# Nanobody mutations against Kocuria holo-[acyl-carrier-protein] synthase

Target, holo-[acyl-carrier-protein] synthase from Kocuria: MTVREPQAELVRVGVDLVETEKLARLAERFPDRLLDLFTAAELAYALRGGRRKGERLAARFAAKEAAFKALGTGMSRGVGWTEIGIERELSGRPRLELTGRAAATAARLGLTGADVSLSHTRDYAIAHVVLYAAASERGTTAAPAPPCGPSRWGAPVPDAPAATTTS

Starting nanobody, numbered sequentially along the chain: QVQLVESGGGLVQAGGSLRLSCAASGSISRVVAMGWYRQAPGKQREVVATSIEGFDDLYADSVKGRFTISRDNDKNTVDLQMNNLKPEDTADYYCRAAIITSGGRNNTYWGQGTQVTVSS

Modelled complex:
Amino acid sequence: MTVREPQAELVRVGVDLVETEKLARLAERFPDRLLDLFTAAELAYALRGGRRKGERLAARFAAKEAAFKALGTGMSRGVGWTEIGIERELSGRPRLELTGRAAATAARLGLTGADVSLSHTRDYAIAHVVLYAAASERGTTAAPAPPCGPSRWGAPVPDAPAATTTS
Amino acid sequence: QVQLVESGGGLVQAGGSLRLSCAASGSISRVVAMGWYRQAPGKQREVVATSIEGFDDLYADSVKGRFTISRDNDKNTVDLQMNNLKPEDTADYYCRAAIITSGGRNNTYWGQGTQVTVSS
């Protein structure tokens, strides 16, 4: 049995499980700390949850932790919590966005895409993050191609939806 | 792009008052939070007061009863009324805000700071 070289595709994963009460208590006792951990959009979304804001915060916190694990880095390497954000598509589907040093780290590792899945109960939130490189233009076995710039992080940006499209 | 501009700092005698103001400008869709932080020479930056949607205003223990934060969502401003100032209140004061821009970009922003000096 011949072991295949692992260069055909780059995949990095992270998972994290967080108690919802941890984030509810943080929000209640130290709300200023939320500005260190969450983007403005994440805070706005969580606050619309009312009694469920702890669940929403915990899910985003778990996603950030999972992303740190997948990147193999954290605050000790200068990657900030708000450089890993959980956006929401119009459908409500979560989407991972990296900025700043988080994005630079992903690019240095050759990563071109990400996915995230969130789930929760009343008591726990879990996040699973997958970071990956598309096989077609990254590897040493790729056909000759123009030099690739840094990976485009996040979804391809289509022509912006018309500003008047709201639903 | 978003800009935070502080004003109102200066030199004041102990026991006196100052009012700091911070205005957020630029392509702003929503200001989720605004607040004040300070950093004395040789010390770490600390929260002074914070106003976050959906939460009671937060104050550091050292300023409770003397400082009052107030926010005007129509003008995207936050003020800090500082009364009964003490020499230990001497610091650079920074505005911070969590803002969603009109382009949908969201970020936490800092002002450049305004100096408050309280002399005895």

All structures and binding outcomes here were computed, and none was measured.

## Step 1: R30H + G54E + R96H

My read on R30H + G54E + R96H was a large loss in predicted affinity. In the starting design, the first baseline, CDR1's R30 sat near the target's like-charged R48, and CDR2's G54 grazed target K53. CDR3's R96 salt-bridged to target D36, packed against L35 and hydrogen-bonded to its backbone. The variant had no reliable pose, but a shorter, mostly neutral histidine was plausibly a poor substitute for R96.

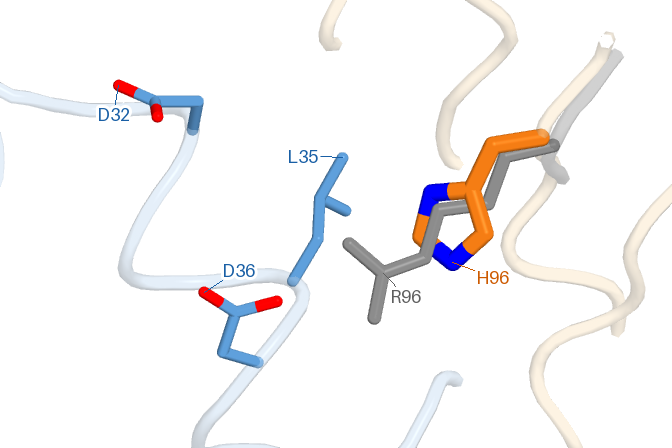
R96H near target D32, L35 and D36, with the old side chain gray, the new one orange and target residues blue. Dashes in these pictures mark polar contacts in a single prediction; some don't hold up in repeat predictions, and the text doesn't count them.

## Step 2: V32F + F55N + N106W

The V32F + F55N + N106W variant was predicted to associate far less readily than the baseline. CDR1's V32 had rested on target A40 and L43, and CDR2's F55 on A27, P31, L34 and L47. CDR3's N106 had hydrogen-bonded to target T39, E87 and the backbone of A40 and A41. No dependable pose emerged, so crowding and lost hydrophobic contact were only guesses.

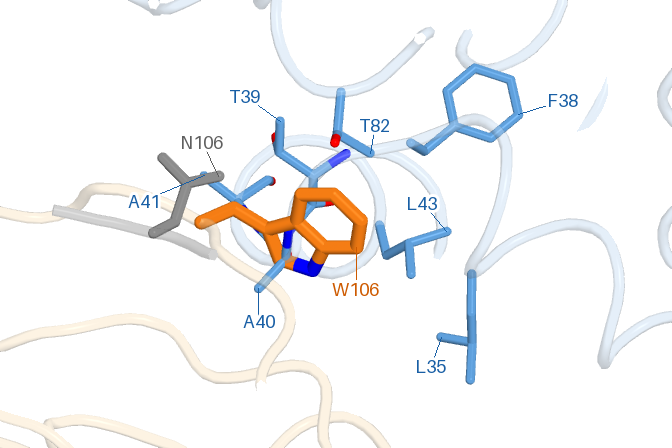
N106W overlaid on the earlier pose, near target T39, A40 and A41.

## Step 3: L58F + N106S

The computed binding call for L58F + N106S was a gain, making it the baseline. In CDR2, F58 kept leucine's contact with target D32 and added P31, a good partner for an aromatic ring. S106 gave up the hydrogen bonds to target T39 and E87 but kept those to the A40 and A41 backbone. As the pose shifted, binder T50 reached target D32 and binder I52 left P31. Neither mutation could take sole credit.

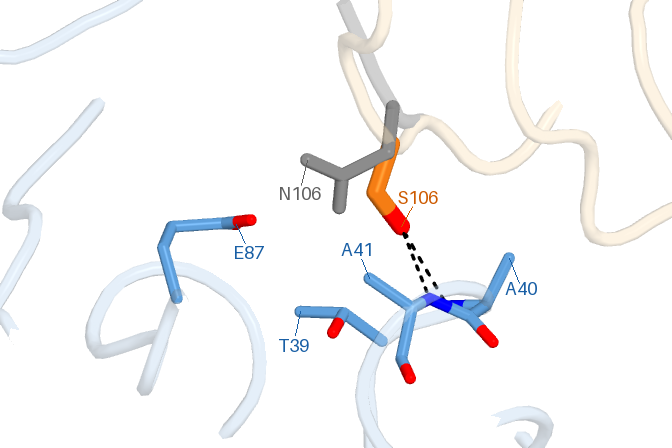
N106S near target T39, A40, A41 and E87, with the old binder overlaid on the new pose.

## Step 4: R30E + F55L + T108D

I read R30E + F55L + T108D as a gain in predicted affinity, and all three carried forward. E30 turned a likely repulsion from target R48 into a salt bridge. F55 had by then touched target A27, L34, L47, K53 and L57, whereas L55 kept only L47. Position 108 in CDR3 made no lasting contact either way.

The pose moved again: binder V32 gained target A44, I52 traded L34 for P31, and G54 lost a backbone hydrogen bond to K53. The charge reversal was the most obvious explanation, though it was never tested alone.

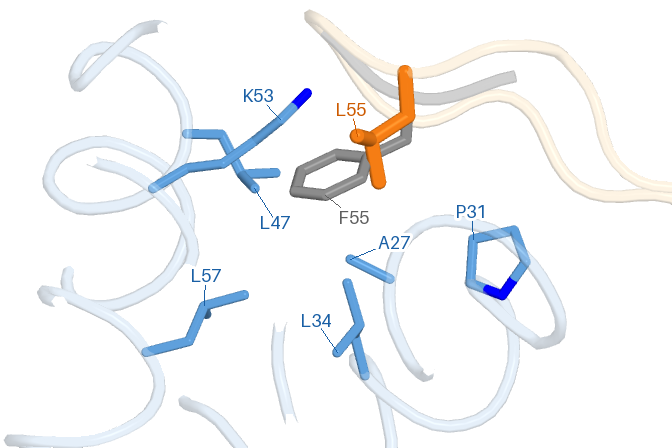
F55L among target A27, L34, L47, K53 and L57.

## Step 5: L55K + I100F

With L55K + I100F, modelled association fell far below the baseline's, and no pose was trustworthy. L55 had lain against target L47, and CDR3's I100 against A40 and A41. Lysine may have been unwelcome beside a leucine, or the ring too bulky for the alanines.

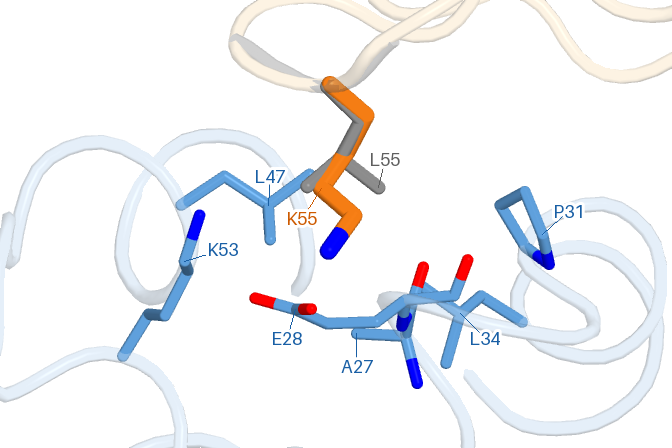
L55K overlaid on the earlier pose, near target L34, L47 and K53.

## Step 6: V32E + L55R

The predicted call for V32E + L55R was a large loss. V32 had covered target A40, L43 and A44, while L55 met L47. The variant could not be placed with confidence, but both mutations put charges at nonpolar contacts, where shedding water was probably costly.

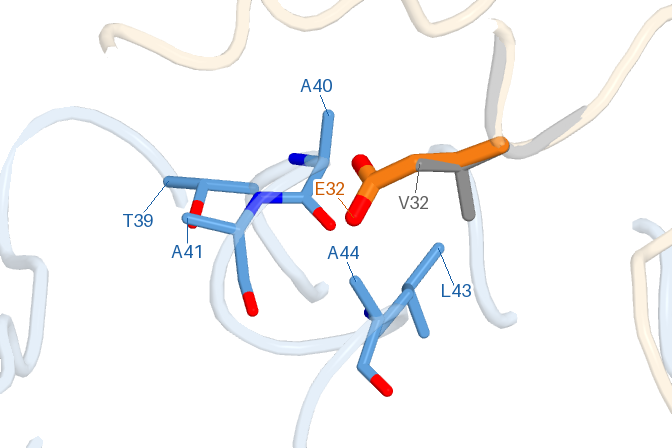
V32E overlaid on the earlier pose, near target A40, L43 and A44.

## Step 7: E53I + N107G

My read on E53I + N107G was higher predicted affinity, so it became the baseline. CDR2's E53 had only brushed target L47, whereas I53 packed against A44 and R48. Arginine's long aliphatic stem can support a hydrophobic neighbor, which may have helped. CDR3's position 107 skimmed target A40 before and after. Binder S106 also picked up target T39, and F58 let go of D32.

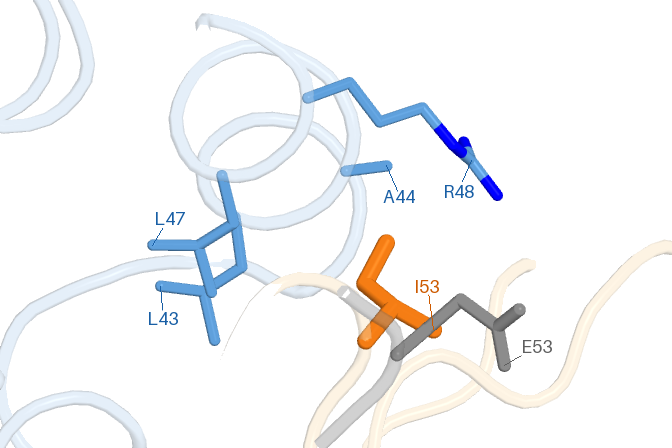
E53I near target A44, L47 and R48, with the old binder overlaid on the new pose.

## Step 8: R96K + R105G

The R96K + R105G variant was expected to bind less readily than the baseline. K96 kept the salt bridge to target D36 but lost both the packing and the backbone hydrogen bond with L35. CDR3's position 105 had no steady contact in either design, so I inferred that arginine at 96 supplied more than charge.

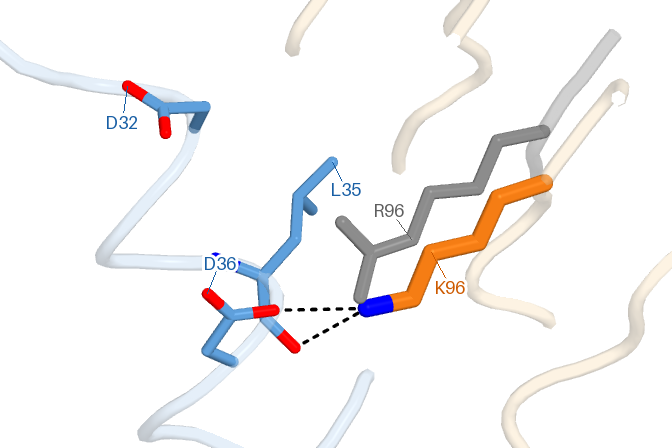
R96K beside target D32, L35 and D36.

## Step 9: V32L + L55F

The modelled call for V32L + L55F was a loss. L32 touched the same target residues as valine, while F55 exchanged target L47 for A27, L34, K53 and L57. The pose shifted, adding some packing elsewhere but breaking binder E30's salt bridge to target R48, along with the V47 contact on D32 and the I52 contact on P31. The extra bulk may have displaced more useful interactions.

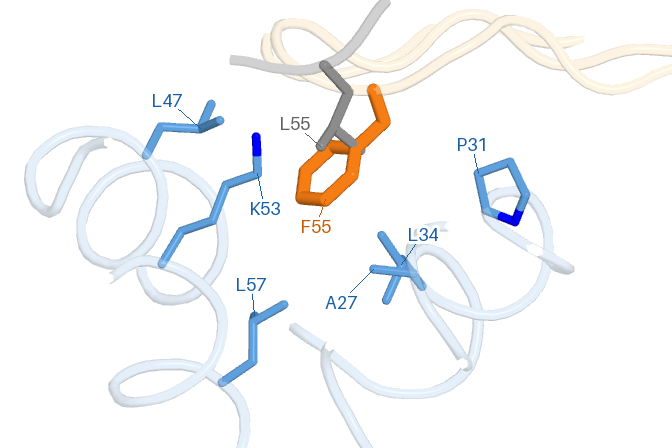
L55F among target A27, L34, L47, K53 and L57.

## Step 10: F58W + R105N

I read F58W + R105N as no real change in predicted affinity, and the baseline stayed. W58 remained on target P31 and added a hydrogen bond to the R29 backbone, while binder L55 gained target A27. Position 105 still had no stable partner. The contacts did not explain why these additions brought no benefit.

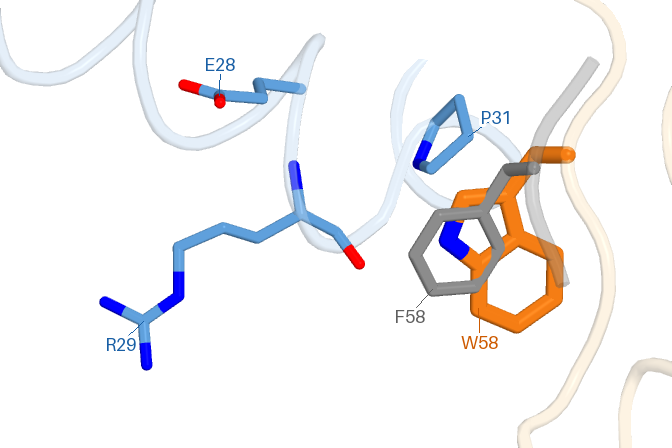
F58W near target E28, R29 and P31.

## Step 11: L55W + R96Y + S106Q

The L55W + R96Y + S106Q variant was predicted to associate much less readily. In a shifted pose, W55 left target L47 for A27, L34, K53 and L57. Y96 still touched target L35 but lost the backbone hydrogen bond and the D36 salt bridge. Q106 kept serine's backbone bonds and added hydrogen bonds to target T39 and E87, apparently too little to compensate.

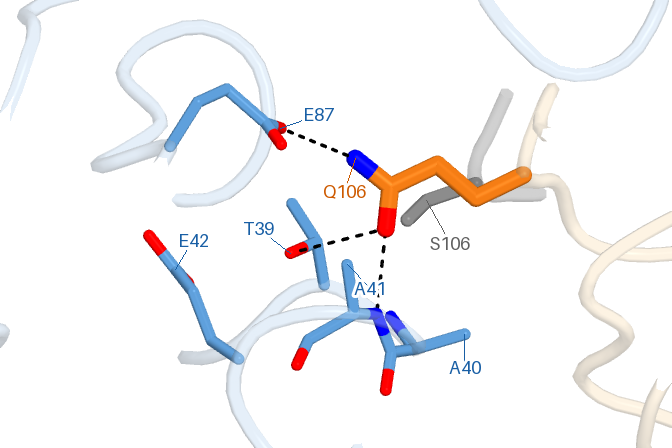
S106Q near target T39, A40, A41 and E87.

## Step 12: I53S + R96K

The computed call for I53S + R96K was a large loss. S53 gave up the packing on target A44 and R48 and only grazed L47. The pose moved, leaving K96 in marginal contact with target L35 and D36. This was a steeper drop than with R96K in step 8, suggesting that the isoleucine mattered too.

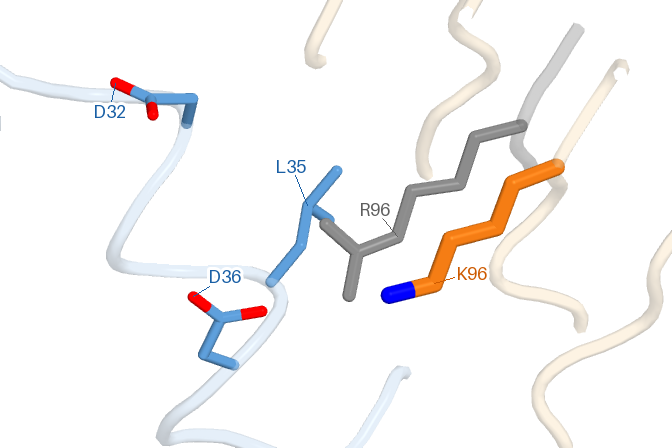
R96K near target D32, L35 and D36.

## Step 13: I52M + S106I

My read on I52M + S106I was lower predicted affinity. CDR2's M52 kept target P31 and added L35 and L47. I106 packed against target T39, A40 and A41 but lost serine's hydrogen bonds to the backbone. Binder I53 gained target L47, while I100 lost A41. The added packing seemingly could not replace those hydrogen bonds.

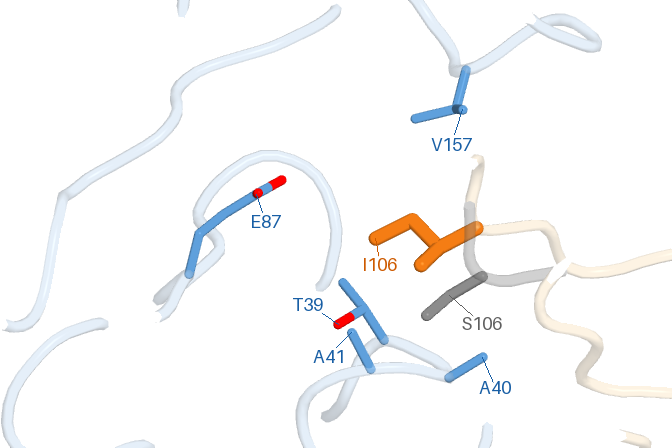
S106I near target T39, A40 and A41.

## Step 14: E30Q + V32F + I53V

With E30Q + V32F + I53V, modelled association was far weaker than the baseline's. Neutral Q30 lost the salt bridge to target R48. F32 kept target L43 and A44 but traded A40 for L47, and the shorter V53 no longer reached A44 or R48. Losing both holds on R48 was a plausible cause.

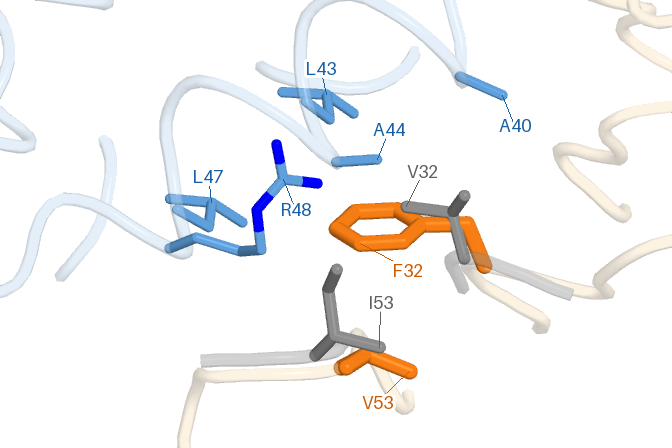
V32F and I53V near target A40, L43, A44, L47 and R48.

## Step 15: A98Y + S106V + G107F

The predicted call for A98Y + S106V + G107F was a large loss. In CDR3, A98 had touched only target A40. Y98 added L35, T39 and L43, plus hydrogen bonds to the L35 and F38 backbone. However, V106 lost serine's backbone bonds, and F107 found no steady partner. Binder V32, T50 and I53 lost target A44, D32 and R48, respectively, so the tyrosine may have crowded the interface.

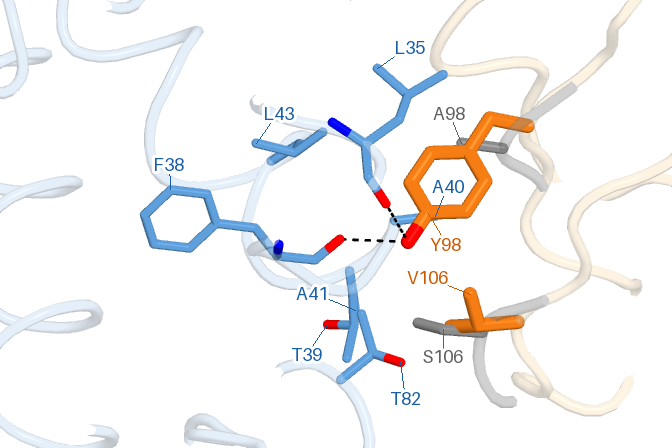
A98Y and S106V near target L35, F38, T39, A40 and A41.

## What the predictions favor

The best design came from step 7 and carried R30E + E53I + F55L + L58F + N106S + N107G + T108D. Its modelled interface was confident, and its predicted binding was far better than the start's.

Final sequence: QVQLVESGGGLVQAGGSLRLSCAASGSISEVVAMGWYRQAPGKQREVVATSIIGLDDFYADSVKGRFTISRDNDKNTVDLQMNNLKPEDTADYYCRAAIITSGGRSGDYWGQGTQVTVSS

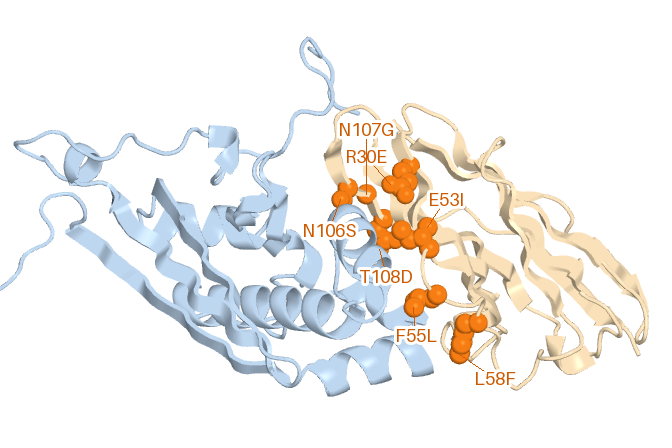
The final complex, with the target pale blue, the binder pale orange and side chains that differ from the start as orange spheres.

Because mutations always came in groups, preferences at single positions remained inferences. On this mostly helical site, the predictions favored three polar anchors: binder R96 on target D36 and the L35 backbone, E30 opposite target R48, and a small hydrogen-bonding S106 at the A40 and A41 backbone.

Around these, they favored modest nonpolar side chains. Binder V32, A98 and I100 covered the target's A40, A41, L43 and A44 patch, I53 met A44 and R48, and L55 met L47. Target P31 suited binder I52 plus an aromatic at 58, either phenylalanine or tryptophan.

The changes to avoid, by these predictions, were replacing R96 (even with lysine), putting charge or extra bulk at binder 32 or 55, enlarging 98 or 100, shortening I53, and making 106 hydrophobic. Extra contacts repeatedly failed to help when an anchor was lost.